# Reading a minibinder interface on the ferric uptake regulator

The target is the ferric uptake regulation protein from Bacillota, possibly just one domain of it: MEAALDKFHKYLKEKGLKLTSERKVILKKVFSIHDHFDAEDLLFMLKKEGKEVSRASVYRTLNLLVDSNMVEKVDFGEGKAYYEHVFGHYHHDHLVCLDCGTVVQFEDPVIEKRQEEICKEHDFRLDYHTLNIFGRCRECRKEDNEDASTS

The starting design is a 92-residue minibinder: SEDELKKERLEVFEELVESKGKIESDPNAPPMQKVMALRTLAAAYLYAKLEGDKKMLKQAEDAIEKYMNPEDKKKLFKRVRKLKREVDKELQ

This is the structural model for those sequences.
């Protein structure tokens, strides 16, 4: 946390901005979240703790955090923005359980290399990618195999 | 003031559960958005229940009833149970 505060403070100072109490509160909350979140999620998490932050401050501070490379902005290929701090290890690829919402983040060097090869074969510059694999986790599949739909 | 903070918290919570419920009921919503909405709505419901906040719980229950069919509710409460188990492990 102290390293994140120092980095953000330095970034703000370089931009002629101050590390206000609102920005500090938002930063601390963002770096306590070890999952993806959107701006509405963050706003409620702050409000339930009694923090006096505006919706506008939440959005502005998130943008500053993205611009400072402290937060990654992710859209999962669907256009809606989600966020994760960079100290939480940004992941491009997900296994997603459609039944219970379990998300498994992964990174596979073989998949990465193959994507680069395909881009090269088509003279395509690789800027970024997302990969979502939708299915059902072991727990949810286990329930179906047992026909135990209500126990 | 404390009263205004409580009022604002209820308003933000209501907006949150309504927004996520709408995504869940939208047949054209992209699948990752539906999953993320499910996760948020489940967490919001569990939070309201564990805090004993009757107004928040009603807001969450109203949104669930308004927007979610029986299959969606099954998925939601499966997620709620997973979250509850995680909370219980951390308290022990």
């Amino acid at each position: 946390m102290e390293a994140a505060l120092d980095k953000f403070h330095k970034y703000l100072k370089e931009k002629g901005l101050k590390l206000t109490s609102e920005r500090k509160v938002i930063l601390k909350k963002v770096f306590s979240i070890h999952d993806h979140f959107d701006a509405e999620d963050l706003l409620f998490m702050l409000k339930k703790e009694g923090k006096e932050v505006s919706r506008a401050s939440v959005y502005r501070t998130l943008n500053l955090l993205v611009d400072s490379n402290m937060v990654e902005k992710v859209d999962f290929g669907e256009g809606k923005a989600y966020y994760e701090h960079v100290f939480g290890h940004y992941h491009h690829d997900h296994l997603v359980c459609l039944d219970c919402g379990t998300v498994v983040q992964f990174e596979d060097p073989v998949i990465e290399k193959r994507q680069e090869e395909i881009c090269k074969e088509h003279d395509f510059r690789l800027d970024y990618h997302t990969l979502n694999i939708f299915g059902r986790c072991r727990e949810c599949r286990k329930e179906d195999n047992e026909d135990a739909s209500t126990s | 003031s404390e009263d205004e903070l409580k009022k604002e918290r209820l308003e933000v919570f209501e907006e949150l559960v309504e927004s996520k419920g709408k995504i869940e009921s939208d047949p054209n919503a992209p699948p990752m958005q539906k999953v993320m909405a499910l996760r948020t709505l489940a967490a919001a419901y569990l939070y309201a229940k564990l805090e004993g906040d009757k107004k928040m719980l009603k807001q969450a229950e109203d949104a669930i009833e308004k927007y979610m069919n029986p299959e969606d509710k099954k998925k939601l409460f499966k997620r709620v149970r997973k979250l509850k188990r995680e909370v219980d492990k951390e308290l022990q």

The site has two main parts. One is a helical face of the target that displays Glu40, Asp41, Phe44, Lys47 and Lys48, mostly met by the binder's first helix. The other is a patch of target strands and loops, including Phe76, Glu78, Tyr82, Val96, Cys100 and Phe134, met by the binder's second and fourth helices.

Every structure and outcome here comes from computation, not from experiment. Each variant is built on the current lead, the best design so far, and compared with it.

## 1. What does P30G do in the loop before helix 2?

P30G is predicted to be beneficial, and it becomes the current lead. The binder's Pro30 rests against target Glu78, whereas glycine only grazes it, and binder Lys82 also leaves target Cys100. Lost contacts do not explain a gain. One possibility is that a more flexible loop lets the next helix settle more comfortably.

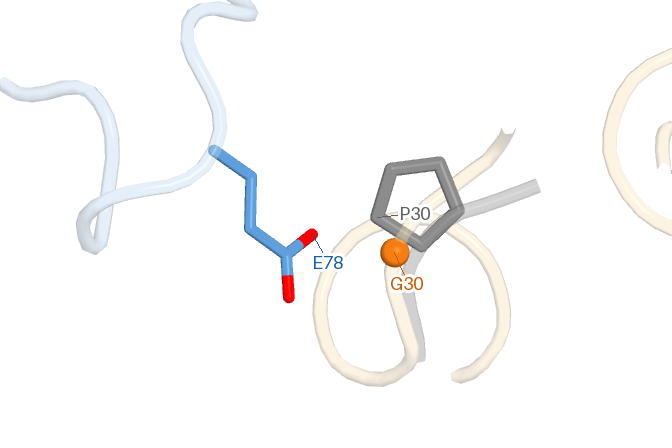
P30G beside target Glu78, with the old side chain in gray, the new one in orange and the target's residues in blue. Only one of the repeated predictions is pictured each time, with dashes for its possible hydrogen bonds; the text counts only contacts that most of the models share.

## 2. How does K20L + K75R fare?

K20L + K75R scores below the current lead. In helix 1, the binder's Lys20 forms salt bridges with target Asp38 and Asp41, while leucine finds no lasting partner. In helix 4, Arg75 keeps the lysine's contact with target Asp99 but not with Leu98. Removing a positive charge from an acidic patch is a plausible cost, though the two edits cannot be separated.

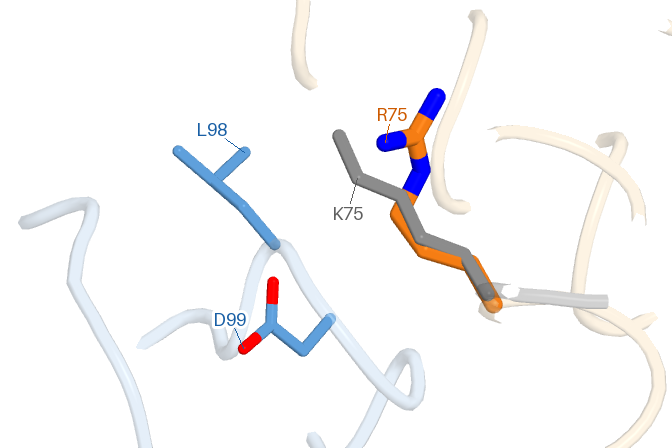
K75R near target Leu98 and Asp99.

## 3. What happens with R79A in helix 4?

The calculation disfavors R79A. The binder's arginine and its alanine replacement both touch target Cys100, so the contacts leave the loss unexplained. Arginine's length or charge may matter along this rather acidic stretch of the target.

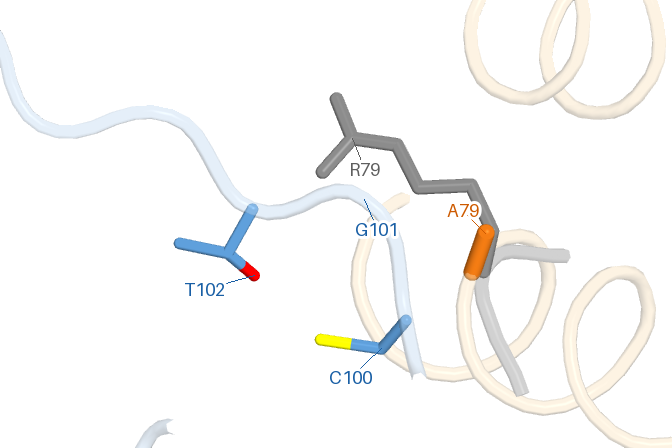
R79A beside target Cys100, Gly101 and Thr102.

## 4. What is the effect of L16F in helix 1?

L16F is a predicted loss. The binder's Leu16 lies against target Glu40 and Phe44, but phenylalanine reaches only Phe44. The nearby hydrogen bond from binder Ser19 to target Glu40 disappears too. Leucine's shape seems better suited to spanning this spot than a flat ring.

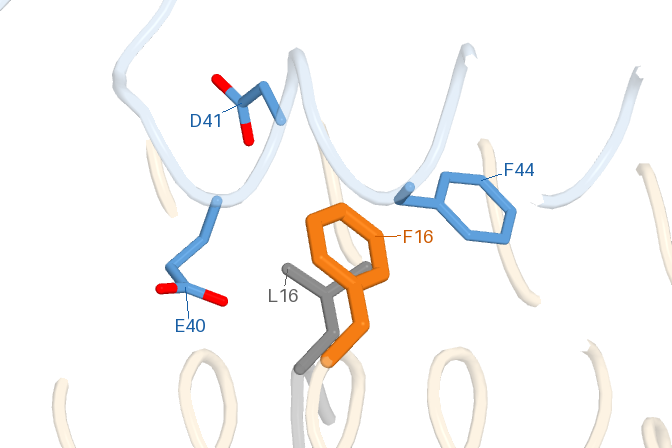
L16F with target Glu40, Asp41 and Phe44.

## 5. Where does F13M + M32Y land?

F13M + M32Y is predicted to be deleterious. In helix 1, Met13 still meets target Phe44, though without the original aromatic ring. In helix 2, Tyr32 keeps the methionine's hydrophobic partners on the target, Phe76, Val96 and Phe134, touches Asn132 and hydrogen-bonds to His36. However, the binder's backbone at 32 no longer bonds to target Glu78. Either edit could be responsible, and the new contacts evidently do not compensate.

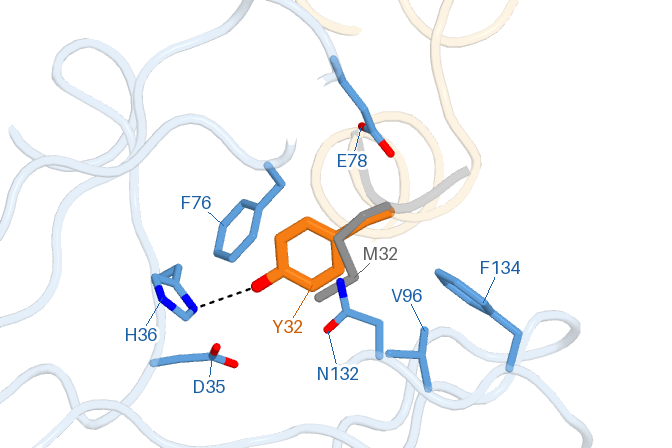
M32Y among target His36, Phe76, Glu78, Val96, Asn132 and Phe134.

## 6. What does M32F + Q33R do at the start of helix 2?

M32F + Q33R scores far below the current lead. The binder's Phe32 stays against target Phe76, Val96 and Phe134, but loses the backbone hydrogen bond to Glu78. Arg33 gives up the glutamine's bond to the Glu78 backbone and puts a positive charge near target Lys80. Binder Gly30 gains a backbone bond to Glu78, yet the altered network and charge repulsion may together outweigh it.

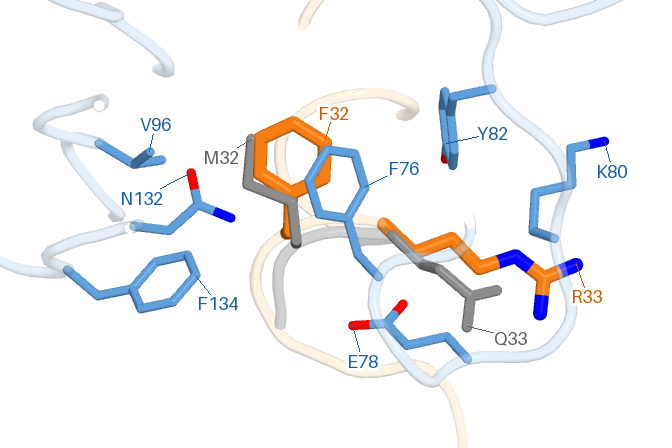
M32F + Q33R with target Phe76, Glu78, Lys80, Tyr82, Val96 and Phe134.

## 7. How does L38M + K75N compare?

L38M + K75N is predicted to be neutral and is not carried forward. In the binder's helix 2, Met38 sits more fully against target Cys100 than leucine does. Asn75 stays beside target Asp99 and hydrogen-bonds to the Leu98 backbone. Meanwhile, binder Arg39 loses target Val103, and binder Lys82 loses its bond to target Thr102. The gains and losses may simply cancel.

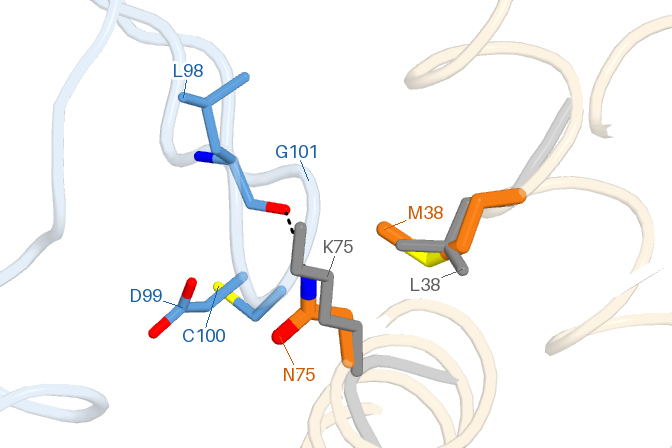
L38M + K75N along target Leu98, Asp99, Cys100 and Gly101.

## 8. What about L5K, near the binder's N-terminus?

L5K scores about level with the current lead, which stays in place. The binder's Lys5 keeps leucine's contact with target Glu52 and adds a salt bridge to it. At the rim of an interface, water competes for charged groups, which may be why the extra pairing earns nothing.

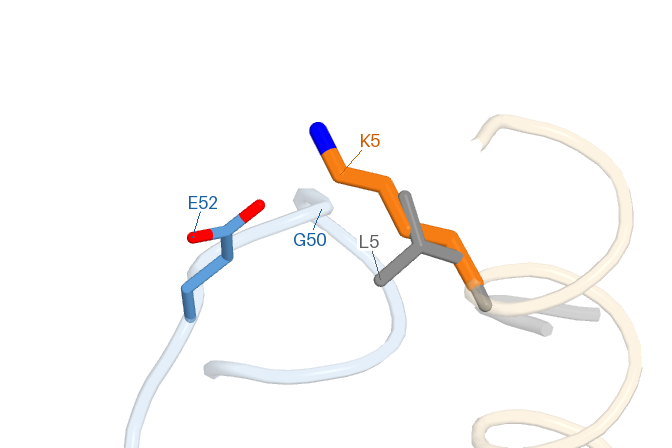
L5K near target Gly50 and Glu52.

## 9. What comes of R9K in helix 1?

R9K is predicted to be harmless, but it brings no gain and is set aside. The binder's lysine lies along target Lys47 and Lys48 just as arginine does, although binder Met32 slips away from target Phe134. Either long side chain appears adequate at position 9.

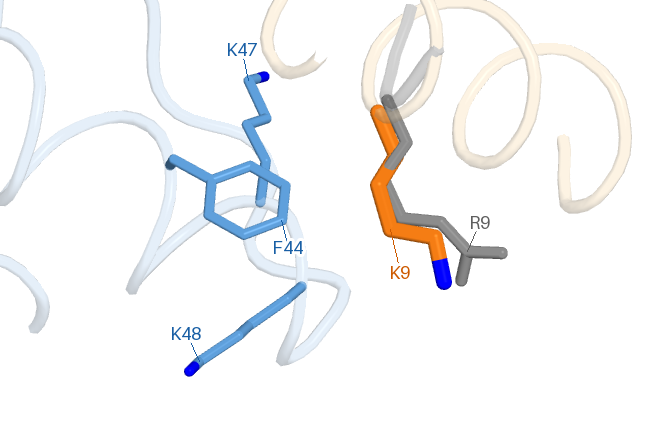
R9K alongside target Phe44, Lys47 and Lys48.

## 10. How does the calculation treat E24M + Q33N?

E24M + Q33N is favored and becomes the current lead. Binder position 24, in helix 1, has no persistent target contact as either residue. The shorter Asn33 preserves glutamine's hydrogen bonding with target Glu78 and its contact with Lys80, and adds a hydrogen bond to target Tyr82. Binder Lys75 also gains a bond to the target's Leu98 backbone. Asn33 offers the more visible explanation, but an indirect contribution from Met24 cannot be excluded.

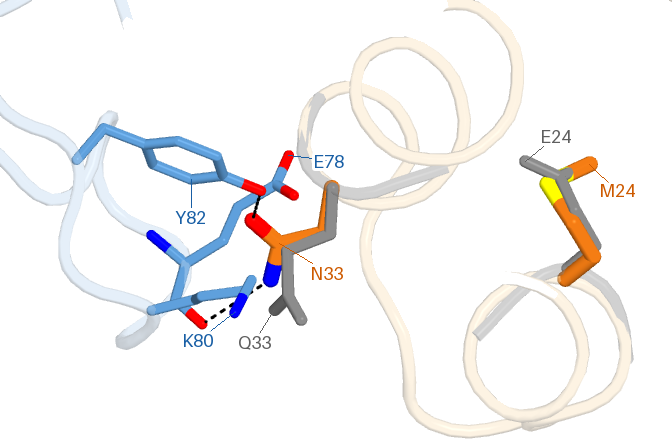
E24M + Q33N, shown with target Glu78, Lys80 and Tyr82.

## 11. What does E8L do in helix 1?

E8L is predicted to be harmful. The binder's Glu8 both leans on target Lys47 and forms a salt bridge with it, while leucine can only lean. Elsewhere, binder Met56 leaves target Phe44, and binder Lys78 loses its bridge to target Glu143. The result suggests that a negative charge is useful at position 8.

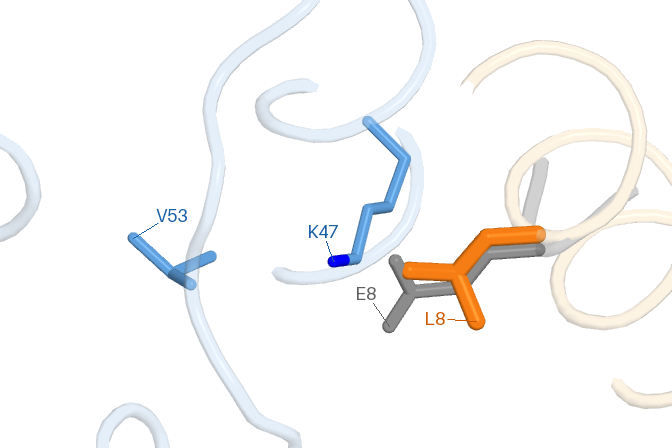
E8L near target Lys47 and Val53.

## 12. How does V12W + M36S turn out?

V12W + M36S is a large predicted loss. The binder's Val12 nestles among target Leu43, Phe44 and Lys47. Tryptophan misses Leu43, and the neighboring bridge from binder Glu8 to target Lys47 breaks. In helix 2, Ser36 keeps methionine's contact with target Tyr82 but cannot reach His36. Crowding at one position and an empty space at the other could both contribute.

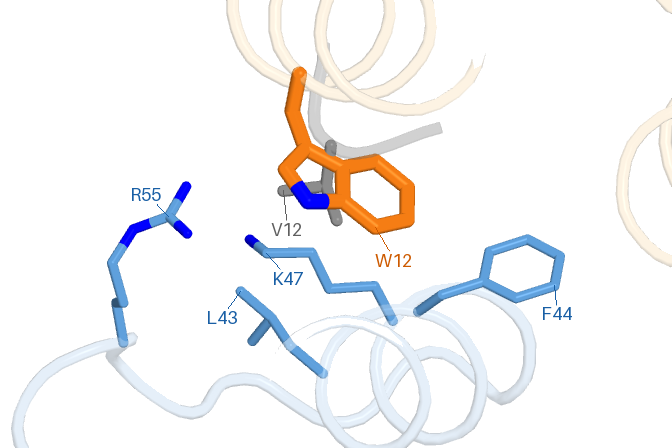
V12W against target Leu43, Phe44, Lys47 and Arg55.

## 13. What happens with L16I?

L16I scores below the current lead. The binder's isoleucine keeps target Glu40 but loses Phe44, the reverse of what phenylalanine does, and binder Met56 also loses that ring. Isoleucine matches leucine in size but branches closer to the backbone. Both results suggest that position 16 needs a shape that reaches Glu40 and Phe44 together.

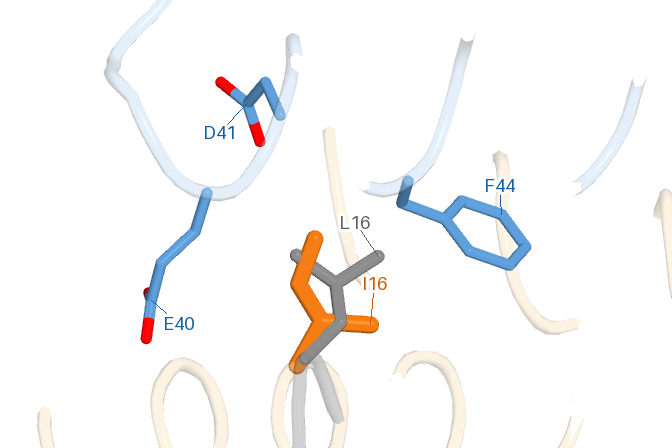
L16I with target Glu40, Asp41 and Phe44.

## 14. Where does V12A + F13R land?

The calculation strongly disfavors V12A + F13R. The binder's Ala12 retains only target Lys47, losing Leu43 and Phe44. Arg13 still touches target Phe44, but replaces an aromatic neighbor with a charged one. New salt bridges elsewhere, including binder Glu51 to target Lys48, do not rescue the variant. Both edits plausibly weaken the hydrophobic cover around Phe44.

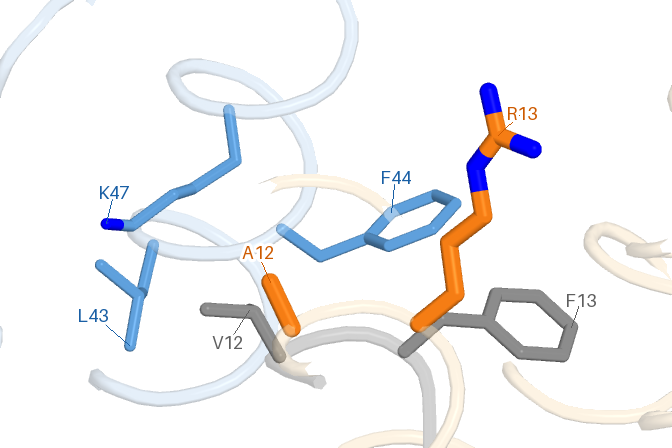
V12A + F13R facing target Leu43, Phe44 and Lys47.

## 15. What is the effect of E8D + T40S?

E8D + T40S is a predicted gain and takes over as the current lead. Each edit trims a carbon while keeping the functional group. The binder's Asp8 still forms a salt bridge with target Lys47, and Ser40 in helix 2 still hydrogen-bonds to target Asp41. Binder Met32 gains contact with target Glu78, while binder Lys20 loses a bridge to target Glu40. These small shifts do not clearly explain the gain, and neither edit can be credited alone.

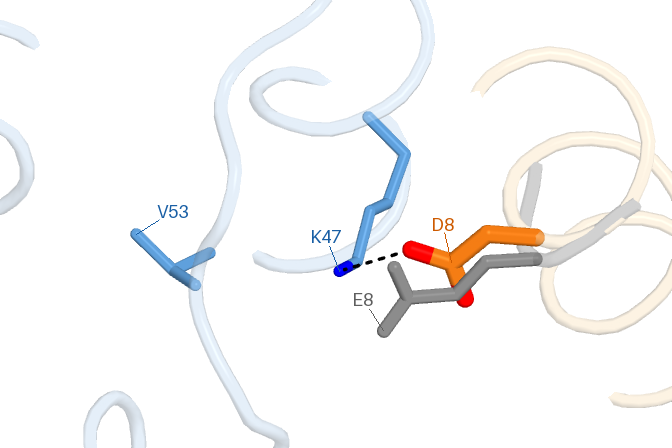
E8D near target Lys47 and Val53.

## 16. How does G30Y + M32L fare?

G30Y + M32L falls far below the current lead in the calculation. The binder's Tyr30 reaches target Phe76 and Gly77 and makes a backbone bond to Glu78. But Leu32 keeps only target Phe76 and Phe134, losing Val96, Val103 and Glu78, and binder Asn33 lets go of Glu78 entirely. Bulk in the loop, leucine's shorter reach, or both may unseat the start of helix 2.

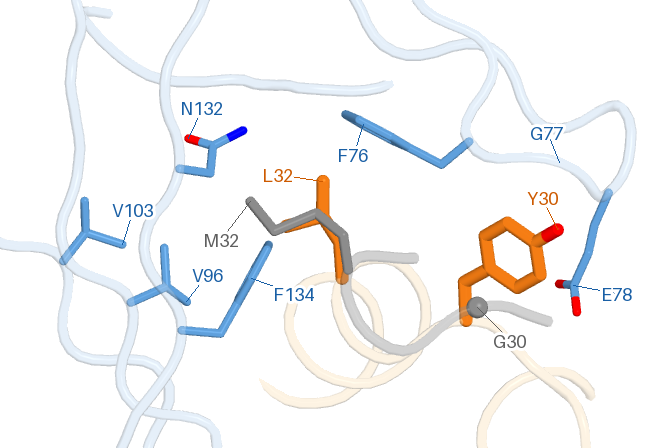
G30Y + M32L with target Phe76, Gly77, Glu78, Val96, Val103 and Phe134.

## 17. What does R85K do in helix 4?

R85K is predicted to be neutral, so the current lead keeps its arginine. Either binder residue forms a salt bridge with target Glu139, suggesting that the two ways of supplying a positive charge are interchangeable here.

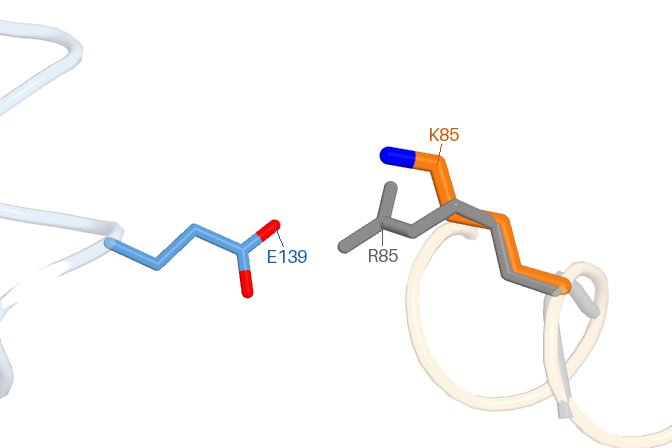
R85K beside target Glu139.

## 18. What comes of F13K in helix 1?

F13K is predicted to be strongly deleterious. The binder's lysine still touches target Phe44, but binder Tyr47 loses that ring, and binder Arg9 loses target Lys48. This edit stands alone, so it shows that position 13 is sensitive in its own right. Together with the methionine and arginine variants, it suggests that Phe13's ring helps organize the hydrophobic cluster around the target's Phe44.

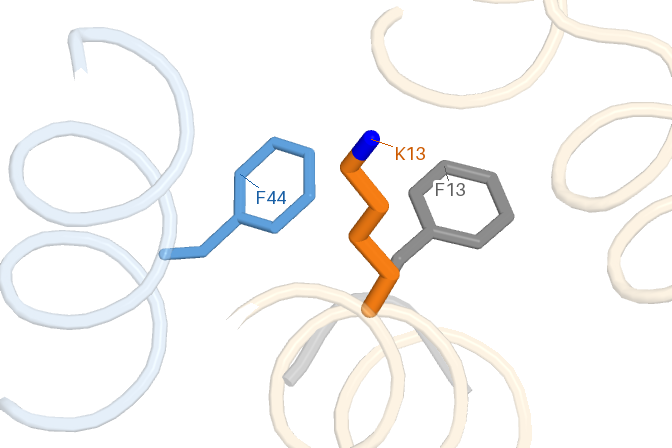
F13K against target Phe44.

## What does this target want from a binder?

The best design overall is variant 15, which carries E8D + E24M + P30G + Q33N + T40S. It scores far above the start, and its interface is predicted with confidence: SEDELKKDRLEVFEELVESKGKIMSDPNAGPMNKVMALRSLAAAYLYAKLEGDKKMLKQAEDAIEKYMNPEDKKKLFKRVRKLKREVDKELQ

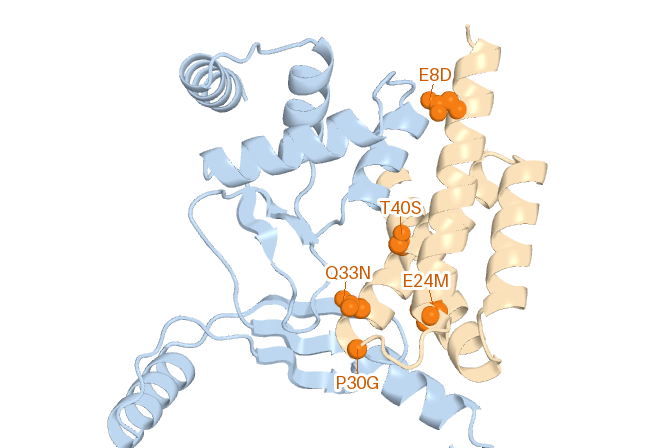
The whole final complex, with the target in pale blue, the binder in pale orange and the side chains that differ from the start as orange spheres.

On the target's helical face, the predictions favor a closely fitted hydrophobic cluster around Phe44, made of binder Val12, Phe13 and Leu16. The evidence is most direct for the aromatic ring at 13 and for leucine at 16, since position 12 changes only alongside other edits. Around the cluster, the favored designs keep an acid at 8 for target Lys47, lysine at 20 for target Asp38 and Asp41, and a small hydroxyl side chain at 40 for target Asp41.

On the strand and loop patch, they favor glycine at binder position 30, a flexible methionine at 32 reaching target Phe76, Val96 and Phe134, and a neutral amide at 33 bonding to target Glu78 and, as asparagine, Tyr82. Every variant replacing Met32 loses its backbone bond to Glu78 and scores lower, though each carries a second edit. Binder Met36 and Arg39 complete this face, and Arg79 is preferred over alanine beside target Cys100. Binder positions 5, 9 and 85 accept lysine with no predicted benefit.

The calculations argue against a positive charge at binder position 13, reshaping 16 and removing the acid at 8. Less directly, they argue against resizing 12, adding bulk at 30 or placing arginine at 33 next to target Lys80. New contacts alone are a poor guide, because the favored variants preserve the fit around the target's Phe44 and the hydrogen bonding to its Glu78.